Computed effects of sequence changes in a 76-residue minibinder against the FAD assembly factor SdhE

The target is SdhE, a small, mostly helical bacterial protein that assists the attachment of FAD to succinate dehydrogenase; the sequence used is from Pseudomonadota and may represent one domain.

Target sequence: MRWRCRRGMRELDVLLERFARERLDTASTAERRAFERLLELPDPLLVEYLLRGGTPPDPELAQLITLILTPARRA

The site lies almost entirely on helices. Its greasy part is formed by the target's L16, L24, F35, L39 and L46, with A20 beside them and L41 in a nearby loop. Around this lie acidic residues (D13, E17, E36, E40, D43) and basic ones (R21, R32, R33), so both the shape and the charge of a binder side chain matter.

Starting minibinder sequence: MKISKKEAKKIAKKAYKYYKKGKKKKAKKYLKKEIKKYFKEDKSNKRIFLKVEKAIEKGFKFERLYILILVLFNKH

The two are predicted to dock like this:
Amino acid sequence: MRWRCRRGMRELDVLLERFARERLDTASTAERRAFERLLELPDPLLVEYLLRGGTPPDPELAQLITLILTPARRA
Amino acid sequence: MKISKKEAKKIAKKAYKYYKKGKKKKAKKYLKKEIKKYFKEDKSNKRIFLKVEKAIEKGFKFERLYILILVLFNKH
Repeated sequence: MRWRCRRGMRELDVLLERFARERLDTASTAERRAFERLLELPDPLLVEYLLRGGTPPDPELAQLITLILTPARRA
Repeated sequence: MKISKKEAKKIAKKAYKYYKKGKKKKAKKYLKKEIKKYFKEDKSNKRIFLKVEKAIEKGFKFERLYILILVLFNKH
């Protein structure tokens, strides 16, 4: 695995696309707004929160991060 | 009025193409036109346009741009 911003962004994009595919259609209004805000964060913060285990101070974002990291199990 | 994943990708690709060519005015006109297909209210159109424009100017990659479009265009 190559280490550069584009590689980290590919992993981020896979996680974000999975959430959009699996959960977005049934997401609450609050979850959609939180996801919208998450998408607007700088990439270093997204790496911290999605790939490095960091927790954002905003509790709605923190809860959404947990959902993104937890697959919907496709069942 | 939900946008499909295919349609969101199309919008992202075309807007990104215009911005990469330096055709910022064409990109803005195209985005406003597409947003009006899904949203009749001027307040919603403006909010969504500004968010998509900001993402493009920040250098969002294609994948993240179309996901943002999906989120913004598929309100419930």

In the starting model, the binder's fourth helix supplied most of the interface. I67, L68 and V71 covered the target's leucines and F35, while R64 formed salt bridges with D13 and D43. Helix 3 contributed K51, paired with the target's E36 and E40, and helix 1 contributed K5, paired with E17 but also close to R21. In the loop before helix 4, F60 lay against L39, and K61 sat near the like-charged R6. E63, at the start of helix 4, was close to the target's D13, and H76, at the chain end, touched R32.

The effects described here are what a structure prediction model leads one to expect, and real binding may differ. Each step was compared with the parent sequence, meaning the best design up to that point.

Step 1 combined R47H on helix 3 with R64M on helix 4. It was this pair whose consequences were tested first, and predicted binding worsened greatly. R47 had no steady contact with the target, whereas R64 had bridged D13 and D43 and lain against L39. With both changes, the model no longer placed the binder with confidence, so new contacts could not be read. Methionine cannot replace arginine's charge, which probably contributed, but the pair was not separated. The parent sequence was kept.

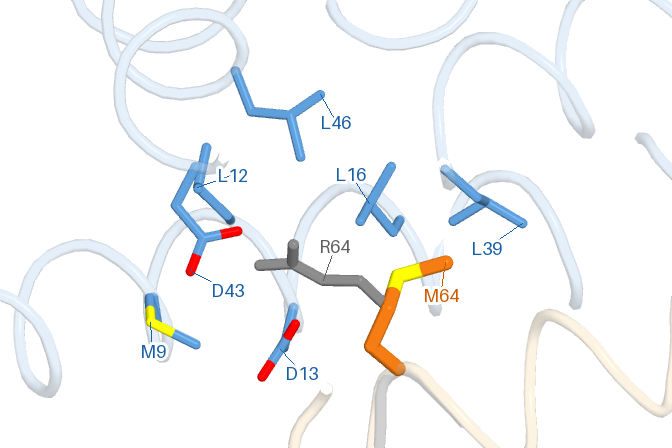
Close-up of R64M laid onto the earlier design's pose, with the old side chain in gray, the new one in orange and the target's M9, L12, D13, L16, L39, D43 and L46 in blue. These views use one predicted model apiece and draw its polar contacts as dashes; the text goes by what most predictions agree on, which may be fewer bonds.

Step 2 combined K61W in the loop before helix 4 with V71K on helix 4. With these made, binding to the target was predicted to be much poorer. K61 had been near the target's R6, a like-charge pairing, while V71 had been in contact with L24, F35 and E36. The altered binder had no reliable placement in the model. A charged lysine is a poor match for the greasy surface of L24 and F35, which may be part of the reason, although K61W could have contributed. Neither change was carried forward.

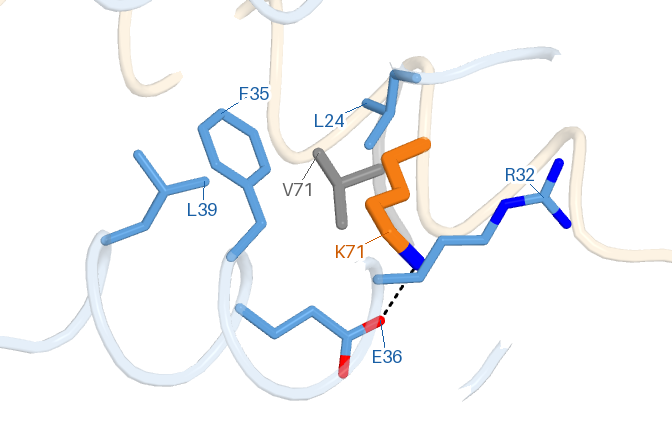
Close-up of V71K, with the target's L24, R32, F35, E36 and L39.

Step 3 was a single change, E63T, at the start of helix 4. The thing to know about it was that it strengthened the predicted interaction with the target. E63 had been held against D13, acid facing acid. T63 still touched D13 and also reached E17. Nearby, R64 gave up its salt bridge with D13 but gained hydrogen bonds to the backbone of L39 and L41, and Y66 gained one to E17. Removal of the like-charge clash is the likely reason. E63T became part of the parent sequence.

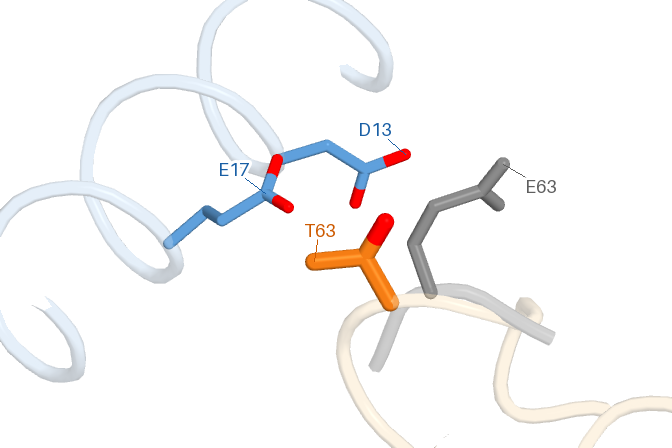
Close-up of E63T, with the target's D13 and E17.

Step 4 was F60H, in the loop leading into helix 4. The comment attached to it was that it seemed not to matter for predicted binding. F60 had made a greasy contact with the target's L39; H60 instead formed a hydrogen bond to that residue's backbone. One kind of contact may have made up for the other. With no gain to carry forward, the parent sequence kept F60.

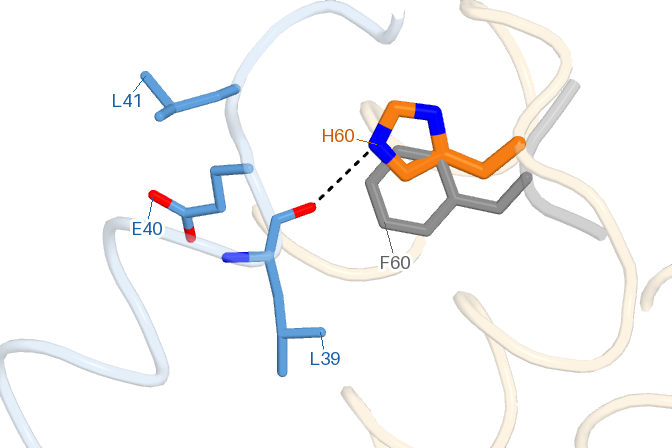
Close-up of F60H, with the target's L39, E40 and L41.

Step 5 combined F60W in the same loop with L72F near the end of helix 4. Summed up in a word, the pair was worse, by prediction. W60 still lay against L39, and F72 made a firmer contact with E36 than L72 had. K75 also gained a salt bridge with E36. Against this, K51 lost its own salt bridge with E36, R64 lost its hydrogen bond to the backbone of L39, and L68 came away from L39. The larger rings may have disturbed these neighbors, but the step does not show which one was responsible. The parent sequence was unchanged.

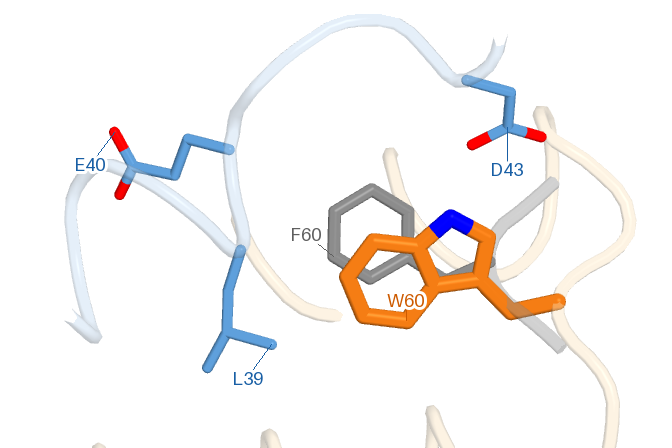
Close-up of F60W, with the target's L39, E40 and D43.

Step 6 combined K9R on helix 1 with L68I on helix 4. It was a conservative pair, like for like in both charge and greasiness, yet predicted binding worsened. Residue 9 grazed the target's E17 before and after, and residue 68 stayed against L39. The differences lay elsewhere: R64 lost both backbone hydrogen bonds, to L39 and L41, and Y66 lost its bond to E17, while new salt bridges formed from K5 to D25, R64 to D13 and K75 to E36. The contacts do not show which change caused this shift. Both were dropped.

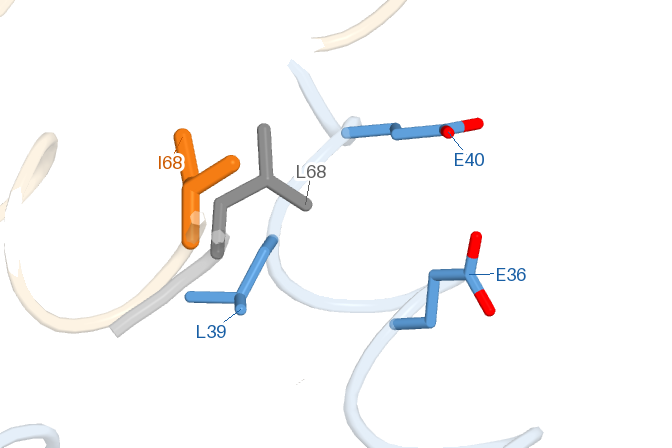
Close-up of L68I, with the target's E36, L39 and E40.

Step 7 combined K5M on helix 1 with K75L in the tail after helix 4. With these made, binding to the target was predicted to be better. Neither lysine had a steady contact in the parent sequence. M5 settled against the target's R21, L75 against R32 and R33, and the binder's M1 came to rest on D25. Uncharged side chains avoid repulsion from these arginines, which may explain the gain, though the two changes were not tested apart. Both entered the parent sequence.

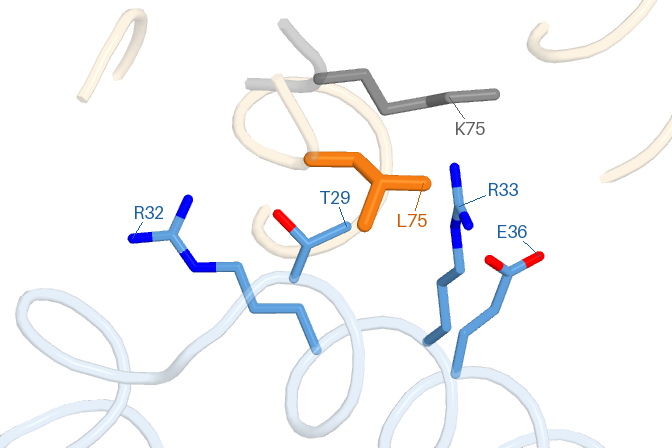
Close-up of K75L, with the target's T29, R32, R33 and E36.

Step 8 was Y66L, on helix 4. The thing to know about it was that it greatly weakened the predicted interaction with the target. Y66 had both lain against E17 and formed a hydrogen bond with it; L66 had no steady contact at all. F60 also lost L39, and R64 lost L46. Leucine has neither the aromatic ring nor the hydroxyl of tyrosine, and the loss of one or both is a reasonable explanation. The parent sequence kept Y66.

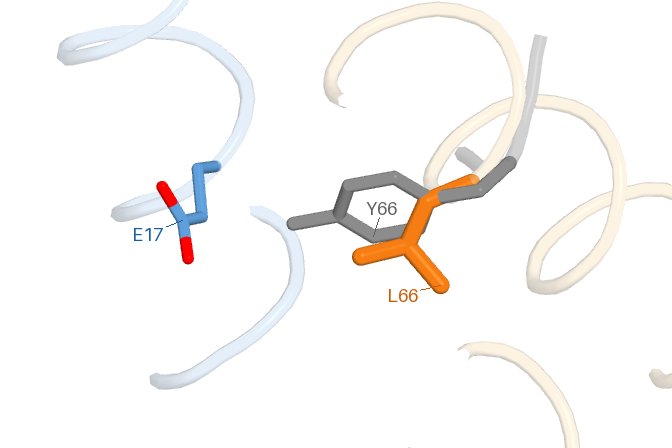
Close-up of Y66L, with the target's E17.

Step 9 was R64L, on helix 4. The comment attached to it was that it seemed to hurt predicted binding badly. R64 had formed hydrogen bonds to the backbone of L39 and L41, a salt bridge with D43 and a contact with L46. L64 only grazed its surroundings, the target's M9, D13, L16, L39 and D43. Leucine is greasy but can make neither the salt bridge nor the hydrogen bonds, which probably accounts for much of the loss. The arginine stayed.

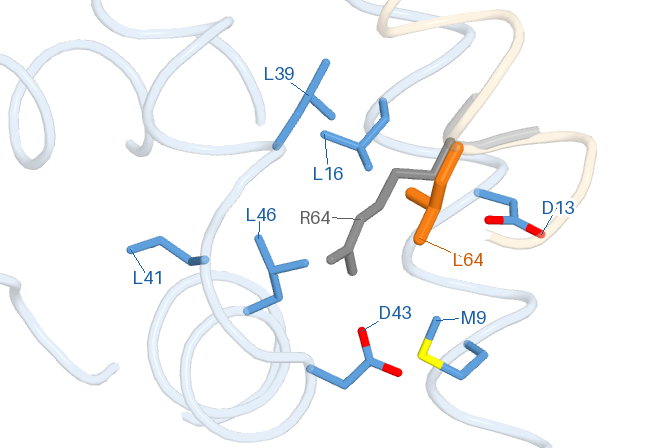
Close-up of R64L, with the target's M9, D13, L16, L39, L41, D43 and L46.

Step 10 combined M1Y at the start of the chain with K51E on helix 3. Summed up in a word, the pair was worse, again by prediction. M1 had touched the target's L24 and D25, and Y1 had no steady contact. K51 had formed salt bridges with E36 and E40; E51 put a third acid beside those two. Repulsion there is a likely contributor, but the loss of M1's contacts could also have counted. Neither change was carried forward.

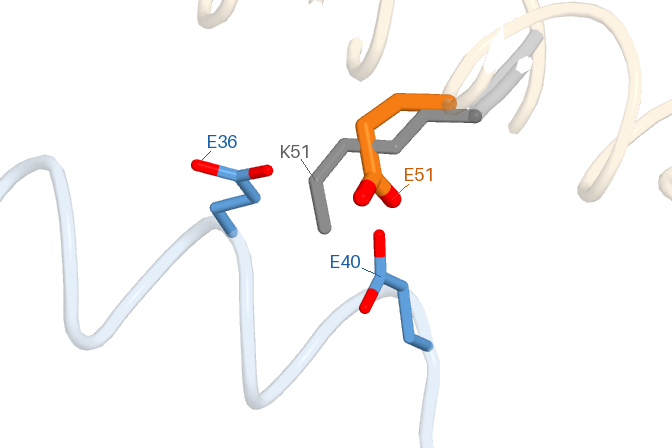
Close-up of K51E, with the target's E36 and E40.

Step 11 combined K61S in the loop before helix 4 with I67L on that helix. It was a pair touching both the polar edge and the greasy center, and predicted binding improved. K61 had no steady contact in the parent sequence, whereas S61 formed a hydrogen bond with the target's D13. L67 kept the contacts of I67 with L16, E17, F35 and L39. M5 also reached A20, and V71 reached R32. The new hydrogen bond may have helped, but the share of each change is unknown. Both were adopted into the parent sequence.

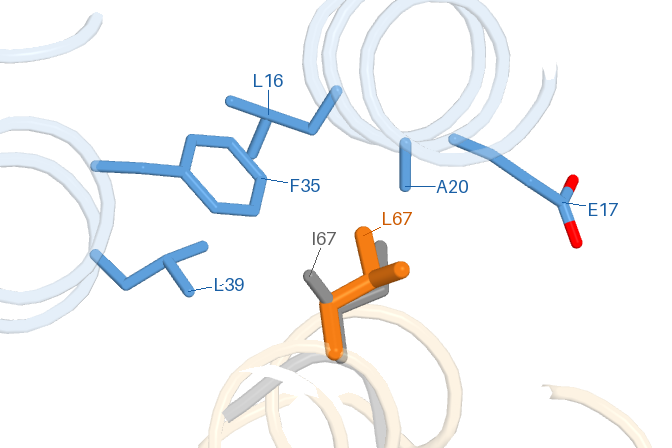
Close-up of I67L, with the target's L16, E17, A20, F35 and L39.

Step 12 combined R64K with L67I, both on helix 4. With these made, binding to the target was predicted to be poorer. K64 preserved the salt bridge with D43, the contact with L46 and a hydrogen bond to the backbone of L39, but lost the one to L41. I67 held all the contacts of L67 and added A20. Farther off, M5 lost A20, K9 lost a salt bridge with E17, and S61 lost its bond to D13. Lysine keeps the charge of arginine but offers less hydrogen bonding, a possible reason; the effect of L67I cannot be separated. The parent sequence stood.

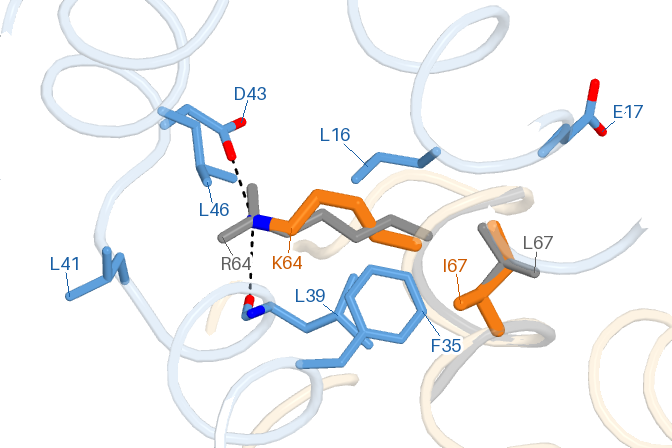
Close-up of R64K and L67I, with the target's L16, E17, F35, L39, L41, D43 and L46.

Step 13 was L68N, on helix 4. The thing to know about it was that it greatly weakened the predicted interaction with the target. L68 had lain against L39 and E40, which N68 merely grazed. M5 lost A20, and both F60 and R64 lost their contact with L39. K58 gained a hydrogen bond to the backbone of E40 and L75 a contact with E36, evidently too little to compensate. A polar side chain is a poor partner for L39, which probably explains the result. L68 was retained.

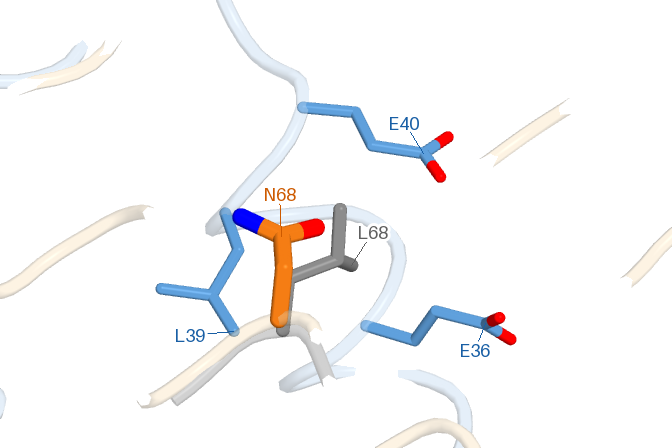
Close-up of L68N, with the target's E36, L39 and E40.

Step 14 combined N45A and A55Q, both on helix 3. The comment attached to the pair was that it seemed to hurt predicted binding. Residue 45 had no steady contact in either form, while Q55 gained one with the target's E40 where A55 had none. Even so, M5 lost A20, S61 lost its hydrogen bond to D13, and R64 exchanged its contact with L39 for one with L16. Why changes on helix 3 should have these distant effects is not evident from the contacts. Both were dropped.

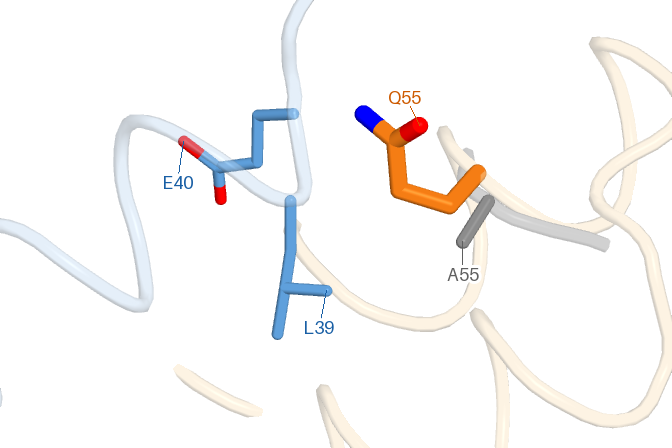
Close-up of A55Q, with the target's L39 and E40.

Step 15 combined E53R on helix 3 with Y66F on helix 4. Summed up in a word, the pair was neutral in the prediction. Residue 53 made no steady contact before or after. F66 remained against the target's E17 but lost the hydrogen bond that Y66 had formed there. Since the aromatic ring was kept, it may matter more at this position than the hydroxyl, although E53R could have masked a small effect. The parent sequence was not altered.

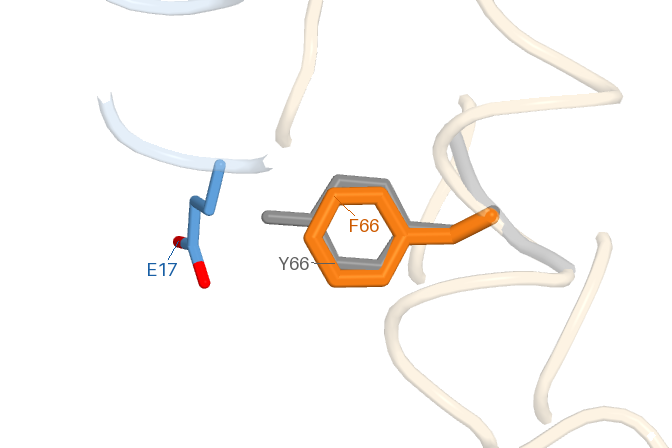
Close-up of Y66F, with the target's E17.

Step 16 was L68D, on helix 4. It was a change from a greasy side chain to an acid, and predicted binding worsened greatly. L68 had covered L39 and E40; D68 only grazed L39. M5 also lost A20, L67 lost F35, and V71 lost R32. A negative charge suits neither the greasy L39 nor the acidic E40, which is the likely reason. L68 stayed in place.

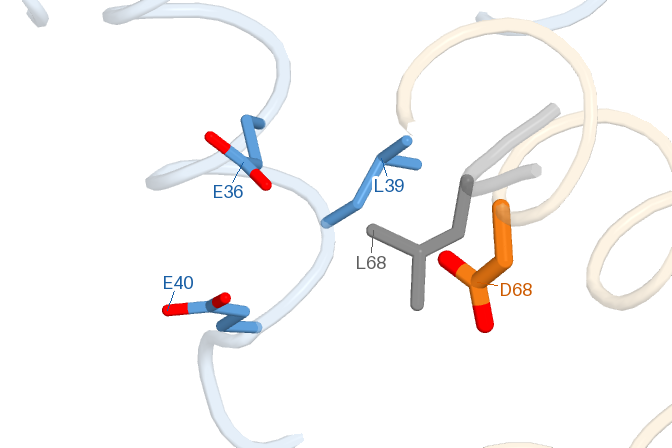
Close-up of L68D, with the target's E36, L39 and E40.

Step 17 was H76N, at the last residue of the chain. With it made, binding to the target was predicted to be comparable. Neither H76 in the parent sequence nor N76 had a steady contact with the target, which fits the absence of an effect. The histidine was kept.

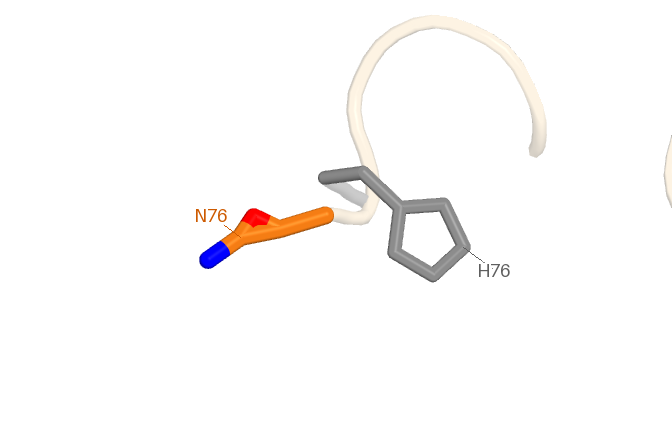
Close-up of H76N, where no target residue is near enough to be drawn.

Step 18 combined K51Y on helix 3 with L70V on helix 4. The thing to know about the pair was that it weakened the predicted interaction with the target. K51 had formed salt bridges with E36 and E40, which Y51 only grazed. L70 had lain against L24, which the smaller V70 barely met. L67 also lost E17, and a hydrogen bond from the backbone of N74 to R32 disappeared. Loss of the lysine's positive charge and of the leucine's bulk could each have contributed. Neither change was taken up.

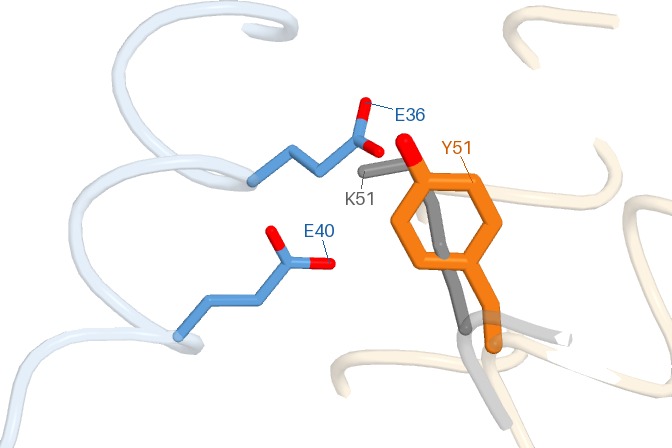
Close-up of K51Y, with the target's E36 and E40.

Step 19 combined L67G with L70I, both on helix 4. The comment attached to the pair was that it seemed to hurt predicted binding severely. L67 had covered L16, E17, F35 and L39; G67 only grazed F35 and L39. I70 kept its contact with L24. Y66 lost both its contact and its hydrogen bond with E17, while T63 gained L16. Glycine has no side chain to fill the greasy center, the probable main cause, though L70I was not tested alone. The parent sequence remained as it was.

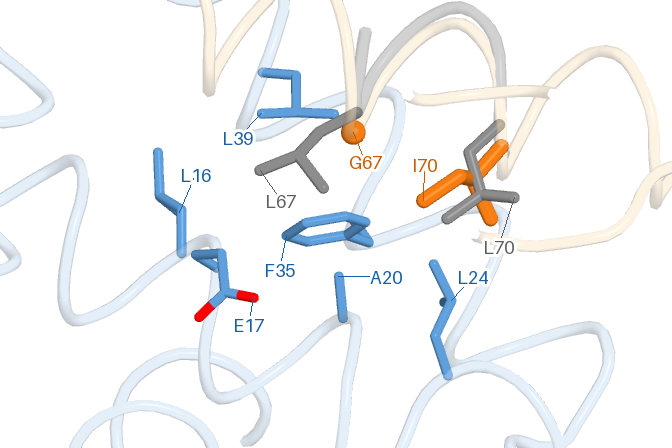
Close-up of L67G and L70I, with the target's L16, E17, A20, L24, F35 and L39.

The best design overall was therefore the parent sequence established at step 11, which carries K5M, K61S, E63T, I67L and K75L. It was predicted to bind far better than the starting design, and the model placed it on the target with confidence.

Final minibinder sequence: MKISMKEAKKIAKKAYKYYKKGKKKKAKKYLKKEIKKYFKEDKSNKRIFLKVEKAIEKGFSFTRLYLLILVLFNLH

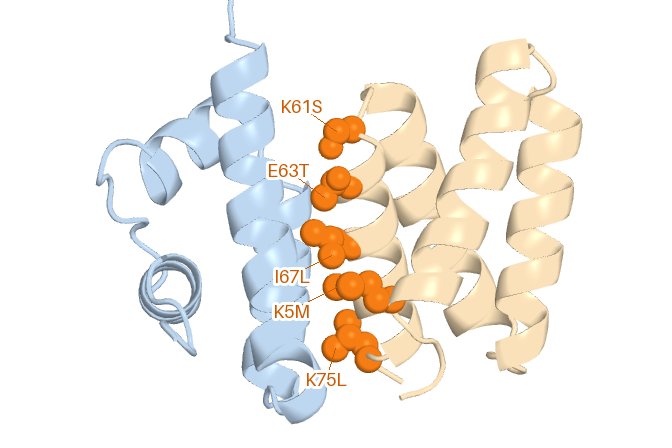
The whole final complex, with the target in pale blue, the binder in pale orange and the side chains that differ from the start as orange spheres.

Taken together, the predictions favor a binder whose fourth helix carries the interface. At its center, positions 67 and 68 need greasy side chains against the target's L16, F35 and L39. At position 68, asparagine and aspartate were each strongly unfavorable on their own, and isoleucine did poorly in a pair. At position 67, leucine was present in the best design and glycine in one of the poorest, but the preference for leucine over isoleucine was never isolated. Valine at 71 and leucine at 70 appear to suit the neighboring surface of F35 and L24, with evidence only from paired changes.

Position 64 favors arginine, which joins the acidic D43 to the backbone of L39 and L41. Leucine there was strongly unfavorable alone, and lysine was no improvement in its pair. Position 66 favors an aromatic residue beside E17: leucine failed alone, while phenylalanine was tolerated alongside another change. Position 51 probably favors lysine, facing E36 and E40, since glutamate and tyrosine both appeared in poorer pairs. Position 60 accepts phenylalanine or histidine at L39.

At the edges, charge should be matched to the target. Beside D13, an acid at position 63 is best avoided, and threonine served better; serine at 61, which bonds to D13, came with a gain shared with I67L. Near R21, R32 and R33, uncharged methionine at 5 and leucine at 75 were favored as a pair over lysines. Above all, the predictions advise against placing polar or acidic groups on L39, acids next to the target's acids, or anything that removes the arginine at 64.